# Tuning a minibinder against UPF0102 protein DSY2577

The target was DSY2577, a UPF0102 family protein from Desulfitobacterium hafniense. Its binding site ran along a helix bearing charged and aromatic side chains and extended onto a neighbouring strand and loops.

Target sequence: MSEHRQALGRYGEELAVKHIRQAGLTVLECNYRCPLGEMDIIAREGETIIFIEVRTRSTGSRGWGEESITAKKRERLYRIATHYLKYRNYKEWPSLRFDLIAIRCQDQEGKQPDIIWIRGI

Starting minibinder, 94 residues: MKNEMSIDPVLYNPILQGLMIAIHAGKKNMEKATKKEIKKRKKRYKKNGQEKYYPYYKKALKKAVKIYKNGGSEDDIFKYIRKFVKKAKKELGQ

In silico complex, binder last:
Amino acid sequence: MSEHRQALGRYGEELAVKHIRQAGLTVLECNYRCPLGEMDIIAREGETIIFIEVRTRSTGSRGWGEESITAKKRERLYRIATHYLKYRNYKEWPSLRFDLIAIRCQDQEGKQPDIIWIRGI
Amino acid sequence: MKNEMSIDPVLYNPILQGLMIAIHAGKKNMEKATKKEIKKRKKRYKKNGQEKYYPYYKKALKKAVKIYKNGGSEDDIFKYIRKFVKKAKKELGQ
């Protein structure tokens, strides 16, 4: 995939981190990878661990990427979360939440991106 | 955009999370952990105006944990939960 698409993704993730920190969340990890898949941002809100997928779109894309997540995607997210909690040696597992942050970047310089944060996908 | 909520975040996800917590607690503590999660979720449903999902959540989580205790695989349990949630969506008109 092109370097432009990778740069857009990194920019979107940086915006998402800033956005959730401004909302009072603590970022625990970024770009967590394991044999079962990837997780863009892992954060904490109180005692809840939040696993966040970031979707970045350029101007002109249809929708925000908020389409329903398939059952197999949910099961994969559950397995990745389980792997993370084992990796970090949590003795008592906390409450979990999965969120989506959708970012629509503008093509025009100086324009602010549009950000939608869907809590509990 | 409509303010419709998918049932998956309010039912499917909680069932998966409760199951994960119960399994992690280990077989000696699994029943205690399950009861704790059920009480915790009941309070959260009430706080969020989502009480209608509680009977479905309680039933599904108890059964999923029972399947696990009886030696069912993760795939068997996920299949049960998918089928259960699909039926719940139909009954709830969602």

Initially, the binder's first helix lay across target Arg74, Tyr78 and Trp93, while its fourth helix met target Glu75 and Arg79. All structures and outcomes here were predicted rather than measured, so real binding may differ. Each variant was made from the incumbent, meaning the best design so far.

## 1. Positions 78 and 82

Mutating binder Phe78 to Arg and Arg82 to Lys made the modelled interaction much weaker, with no reliable placement. Phe78 had rested against target Glu75, Tyr78 and Arg79, while Arg82 had formed a salt bridge with target Glu75. A positive charge beside target Arg79 was plausibly unfavourable, though neither mutation was tested alone.

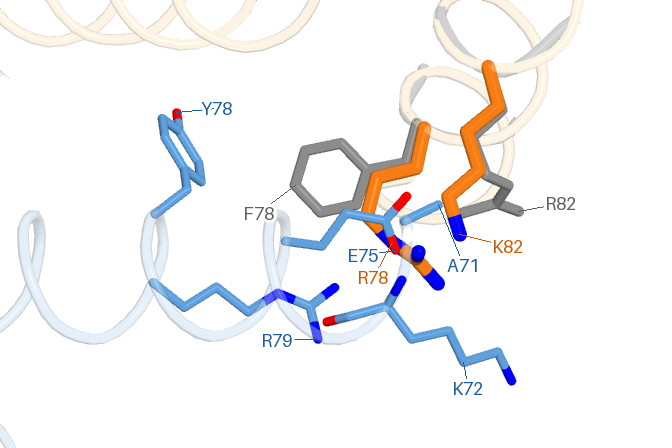
Binder Phe78 to Arg and Arg82 to Lys, overlaid on the earlier pose, with old side chains gray, new ones orange and target residues, including Glu75 and Arg79, blue. Dashes in these pictures mark polar contacts in a single prediction; some don't hold up in repeat predictions, and the text doesn't count them.

## 2. Positions 9 and 82

With binder Pro9 to Trp and Arg82 to Val, predicted binding fell sharply and the arrangement became uncertain. Pro9 had touched target Gly120 and Ile121, where tryptophan may have been too bulky. Valine also could not replace arginine's salt bridge to target Glu75.

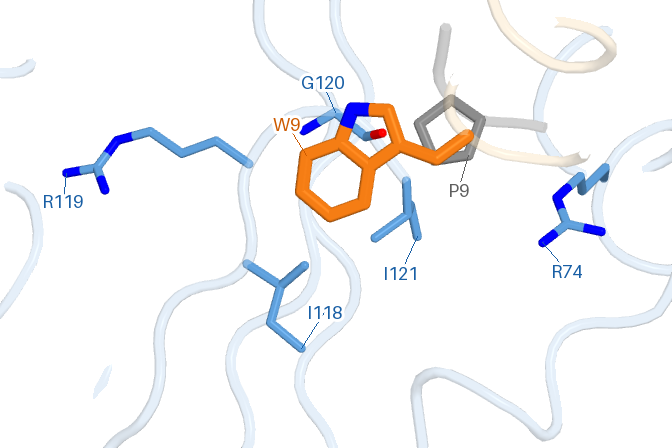
Binder Pro9 to Trp near target Arg74, Gly120 and Ile121.

## 3. Positions 74 and 78

Binder Glu74 to Gln and Phe78 to Val greatly weakened the modelled interaction, leaving no trustworthy complex. Both original residues had contacted target Arg79, the glutamate through a salt bridge and the ring through packing. Removing charge and surface together probably undermined that patch.

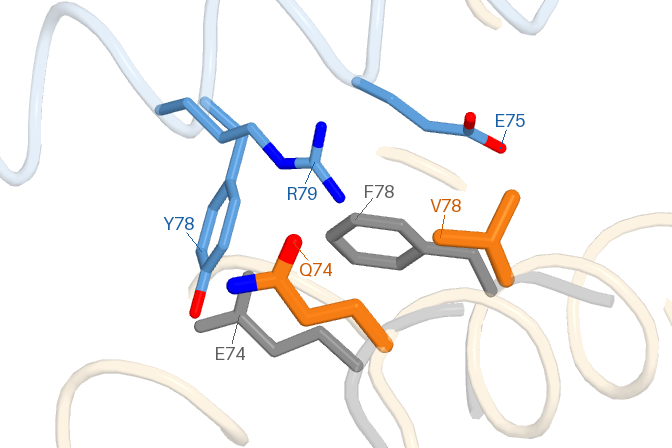
Binder Glu74 to Gln and Phe78 to Val on the earlier pose, beside target Glu75, Tyr78 and Arg79.

## 4. Positions 20 and 24

Changing binder Met20 to Tyr and His24 to Lys gave a far weaker computed interaction and no dependable docking. Met20 had nestled among target Tyr78, Thr82, Trp93 and Leu96, and His24 had hydrogen bonded to that tryptophan. A rigid ring may have fitted worse than flexible methionine, or lysine may have covered the tryptophan poorly.

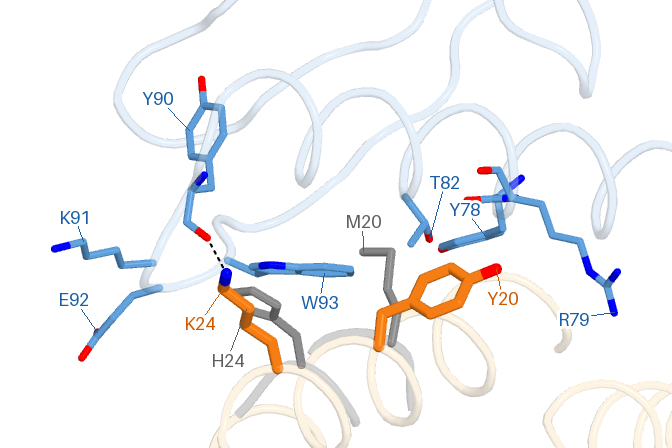
Binder Met20 to Tyr and His24 to Lys, with target Tyr78, Thr82 and Trp93.

## 5. Positions 2 and 17

Binder Lys2 to Asn and Gln17 to Glu strengthened the modelled interaction, and this variant became the incumbent. Gln17 had hydrogen bonded to the backbone of target Leu96. In a shifted pose, Glu17 instead lay against target Tyr78 and Trp93 and hydrogen bonded to the latter, whose ring NH suits a carboxylate.

The shift brought binder Met20 against target Arg79 but broke the salt bridge from binder Asp8 to target Arg74. Position 2 made no lasting contact, so Glu17 was the likelier contributor, though it was not isolated.

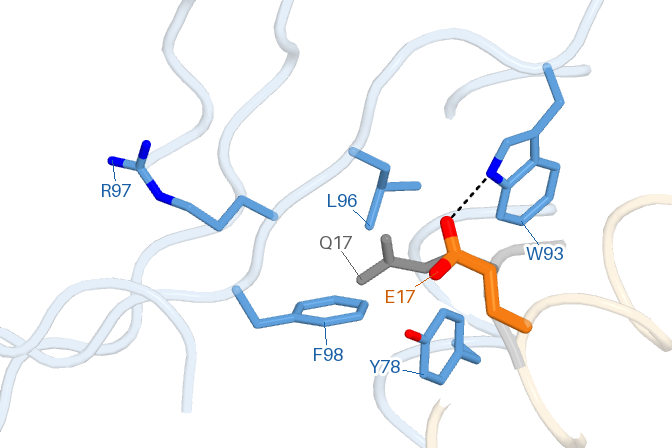
Binder Gln17 to Glu among target Tyr78, Trp93 and Leu96.

## 6. Positions 12 and 17

After binder Tyr12 to Phe and Glu17 to Lys, the predicted interaction was much weaker and its geometry unresolved. Phenylalanine lacked the hydroxyl for Tyr12's hydrogen bond to target Glu75. Lysine reversed the charge at position 17 and could not accept a hydrogen bond from target Trp93, a possibly costly loss.

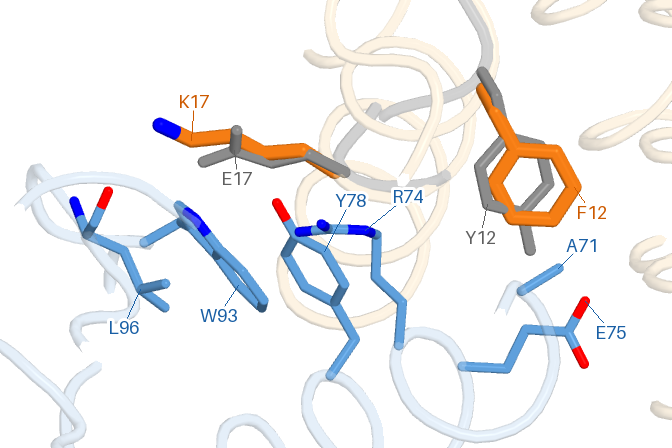
Binder Tyr12 to Phe and Glu17 to Lys on the earlier pose, near target Glu75, Tyr78 and Trp93.

## 7. Positions 2 and 24

Binder Asn2 to Lys and His24 to Phe left the modelled interaction about level, so the incumbent stayed. His24 had touched target Leu85, Tyr90 and Trp93 and hydrogen bonded to the Tyr90 backbone. Phenylalanine gave up that bond while extending the packing to target Lys86 and Glu92, perhaps an even trade.

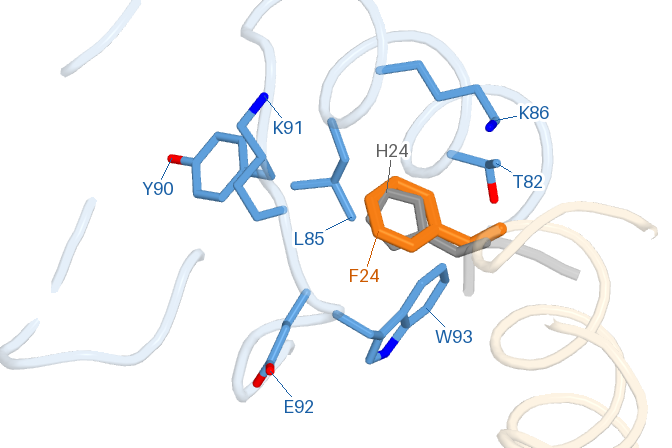
Binder His24 to Phe beside target Leu85, Tyr90 and Trp93.

## 8. Positions 12, 21 and 24

Together, binder Tyr12 to Leu, Ile21 to Ala and His24 to Phe made the modelled interaction much stronger, and all were carried forward. Leu12 kept contact with target Ala71 but lost the hydrogen bond to target Glu75. Ala21 still touched target Trp93, and Phe24 packed as in variant 7. Binder Asp8 regained its salt bridge to target Arg74, and binder Asn13 reached target Tyr78.

Since Phe24 had brought no clear gain earlier, the smaller residues at 12 and 21 may have let the helix settle better, possibly in cooperation with it.

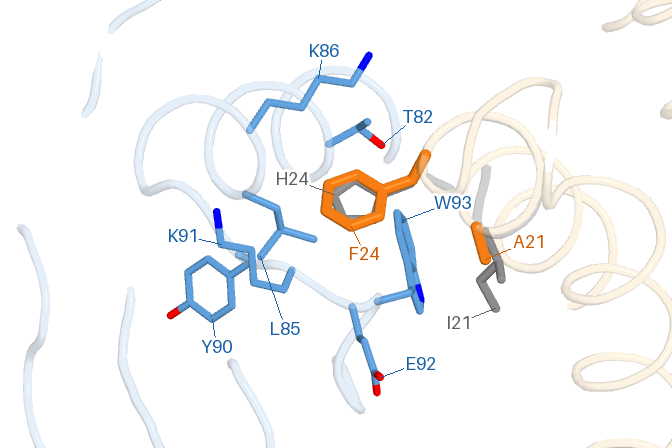
Binder His24 to Phe and Ile21 to Ala, with target Leu85, Tyr90 and Trp93.

## 9. Positions 2 and 16

Binder Asn2 to His and Leu16 to Met cut the predicted strength substantially. Methionine touched target Arg74, Glu75 and Tyr78 just as leucine had, and position 2 stayed off the interface. Elsewhere, binder Asp8 lost target Arg74 and binder Leu12 lost target Ala71, hinting that the longer side chain had nudged the helix.

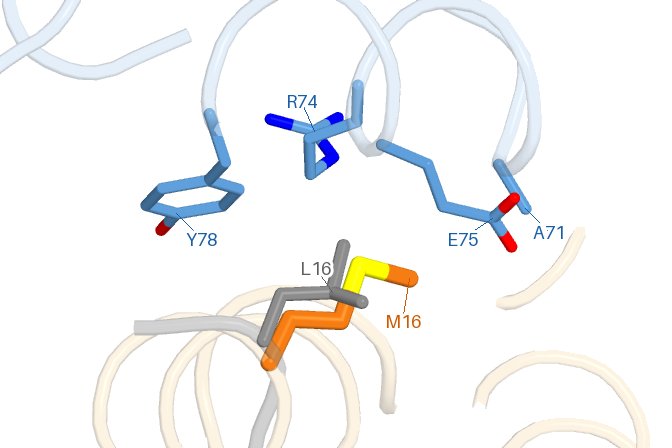
Binder Leu16 to Met against target Arg74, Glu75 and Tyr78.

## 10. Positions 2, 16 and 37

With binder Asn2 to Thr, Leu16 to Ala and Glu37 to Arg, the computed interaction was essentially unchanged, and the incumbent remained. Of leucine's partners, alanine retained only target Tyr78, while position 37 still just grazed target Trp93. Binder Asp8 and Leu12 lost the same contacts as in variant 9, so those losses did not explain the differing outcomes.

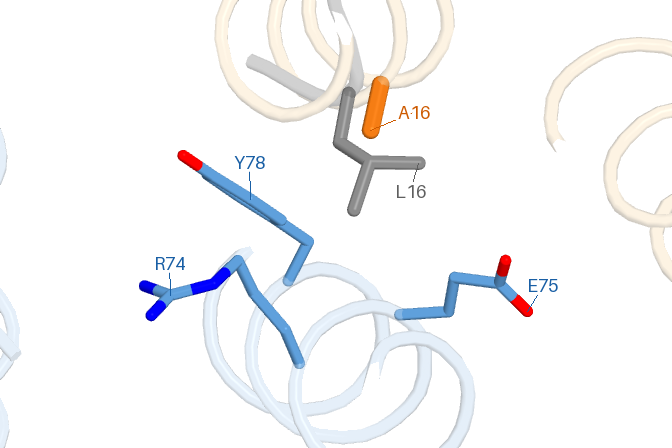
Binder Leu16 to Ala near target Arg74, Glu75 and Tyr78.

## 11. Positions 8 and 78

Mutating binder Asp8 to Glu and Phe78 to Lys weakened the modelled interaction severely, and no convincing pose emerged. Glutamate kept the charge that had paired with target Arg74 but lengthened its reach. Lysine replaced the ring lying on target Glu75 and Arg79, again suggesting that aromatic packing mattered there.

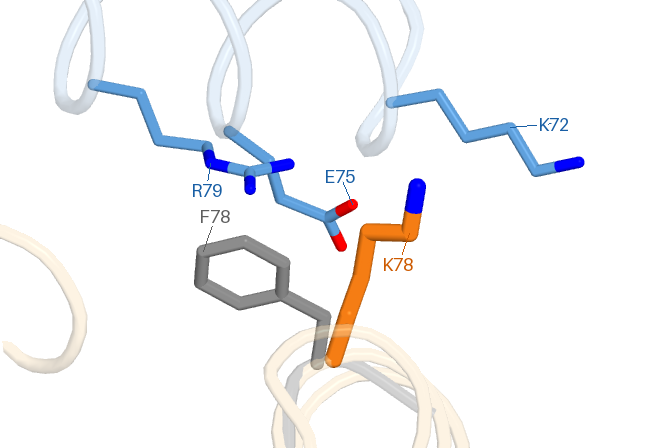
Binder Phe78 to Lys on the earlier pose, beside target Lys72, Glu75 and Arg79.

## 12. Positions 1, 17 and 74

Binder Met1 to Asn, Glu17 to Leu and Glu74 to Asp produced far weaker predicted binding, without a reliable complex. Met1 had made no stable contact. Leucine could not hydrogen bond to target Trp93, and the shorter aspartate may have struggled to reach target Arg79.

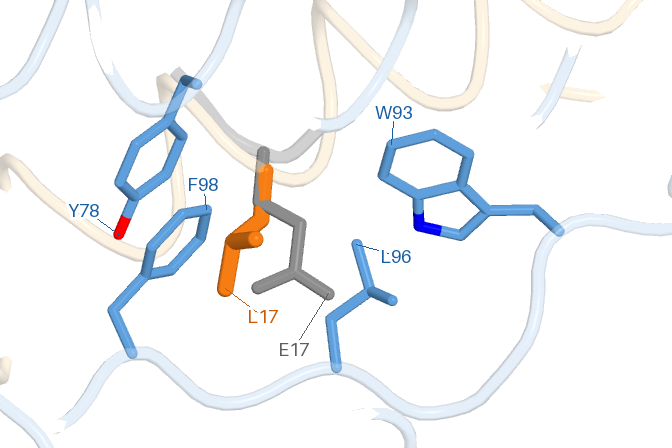
Binder Glu17 to Leu among target Tyr78, Trp93 and Leu96.

## 13. Positions 17, 24 and 37

Combining binder Glu17 to Lys, Phe24 to Val and Glu37 to Lys left the modelled interaction much weaker and the placement doubtful. Glu37 had been peripheral, but Glu17 and Phe24 had both engaged target Trp93. Losing a hydrogen bond acceptor and a broad ring probably loosened that region.

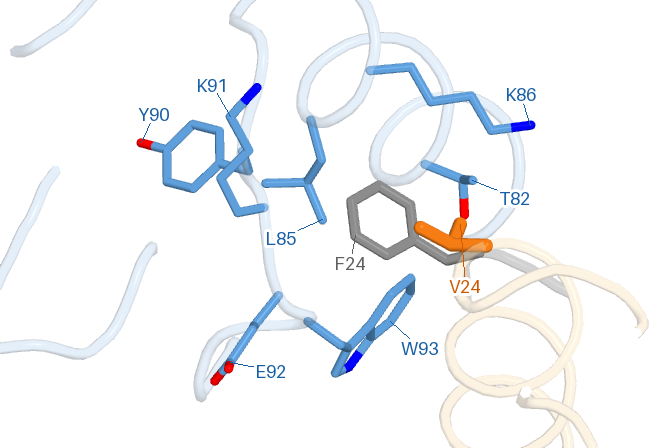
Binder Phe24 to Val on the earlier pose, with target Leu85, Tyr90 and Trp93.

## 14. Positions 16 and 17

For binder Leu16 to Met with Glu17 to Arg, computed strength dropped steeply, and the binder could not be placed with confidence. Both original residues had contacted target Tyr78. Either mutation could have been responsible, given methionine's showing in variant 9 and arginine's inability to accept the hydrogen bond from target Trp93.

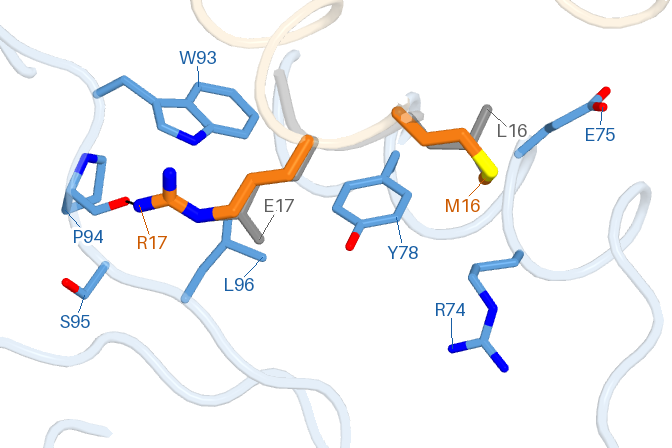
Binder Glu17 to Arg and Leu16 to Met near target Arg74, Tyr78 and Trp93.

## 15. Positions 8, 17 and 36

Binder Asp8 to Ser, Glu17 to Arg and Lys36 to Glu made the predicted interaction far weaker. Serine lost the salt bridge to target Arg74, and arginine only skimmed target Tyr78, Trp93 and Leu96. Position 36 lost a marginal contact with target Glu92, while binder Asn13 and Met20 parted from target Tyr78 and Thr82, respectively. The loosening thus appeared to spread along the first helix.

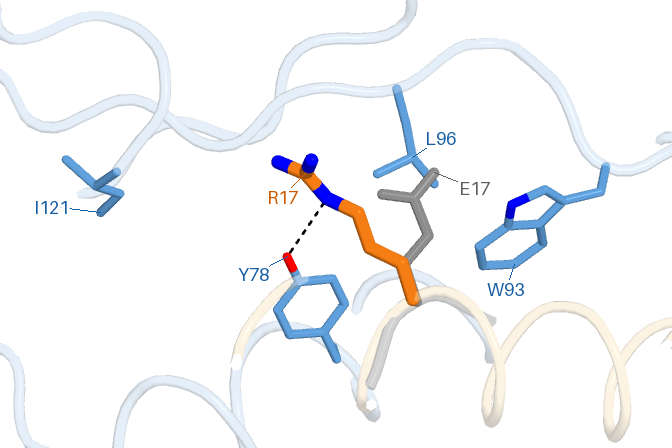
Binder Glu17 to Arg beside target Tyr78, Trp93 and Leu96.

## 16. Positions 9 and 75

With binder Pro9 to Ile and Asp75 to Glu, the modelled interaction grew stronger, and both mutations were kept. Like proline, isoleucine only brushed target Arg74, Gly120 and Ile121, and binder Glu75 lost the salt bridge that aspartate had made to target Arg79. The contacts did not explain the gain.

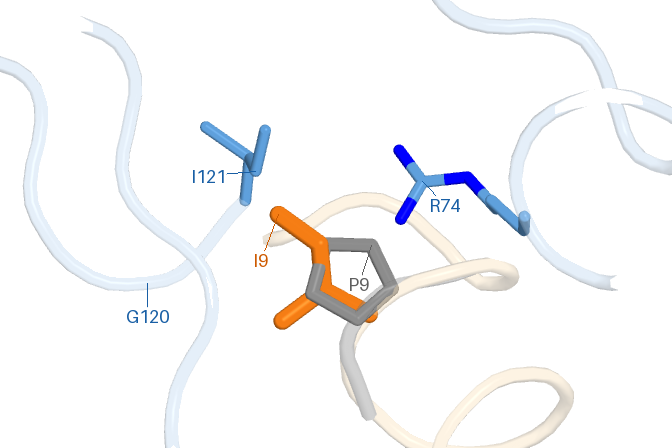
Binder Pro9 to Ile near target Arg74, Gly120 and Ile121.

## The final design and what the predictions favoured

Variant 16 was the overall best, with a predicted interaction far stronger than the starting design's. It carried Lys2 to Asn, Pro9 to Ile, Tyr12 to Leu, Gln17 to Glu, Ile21 to Ala, His24 to Phe and Asp75 to Glu.

Final sequence: MNNEMSIDIVLLNPILEGLMAAIFAGKKNMEKATKKEIKKRKKRYKKNGQEKYYPYYKKALKKAVKIYKNGGSEEDIFKYIRKFVKKAKKELGQ

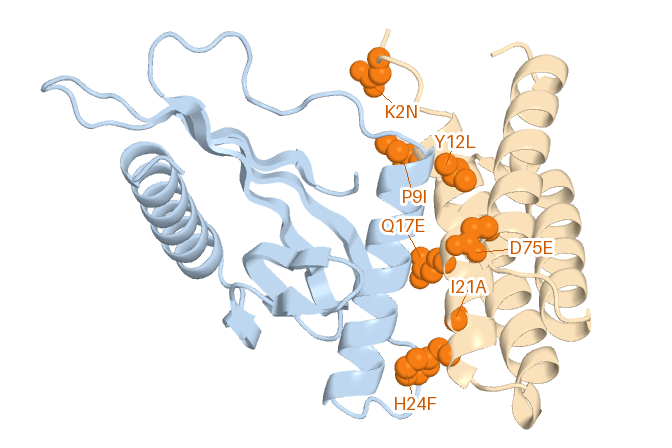
The whole final complex, with the target pale blue, the binder pale orange and side chains differing from the start as orange spheres.

Around target Tyr78 and Trp93, the predictions favoured a hydrogen bond acceptor flanked by nonpolar packing: binder Glu17, with flexible Met20, small Ala21 and a ring at 24. Earlier in that helix, the best design placed Leu12 on target Ala71 and polar Asp8 and Asn13 on target Arg74, although the Asp8 salt bridge was not always needed. Binder position 16 accommodated leucine or alanine.

On the fourth helix, they favoured keeping aromatic Phe78 between complementary charges, with binder Glu74 facing target Arg79 and binder Arg82 facing target Glu75.

The binder substitutions to avoid, by these predictions, were lysine, arginine or leucine at 17, methionine at 16, and lysine or valine in place of either ring, as well as arginine at 78. Each came with other mutations, so these preferences remained inferences from combined changes.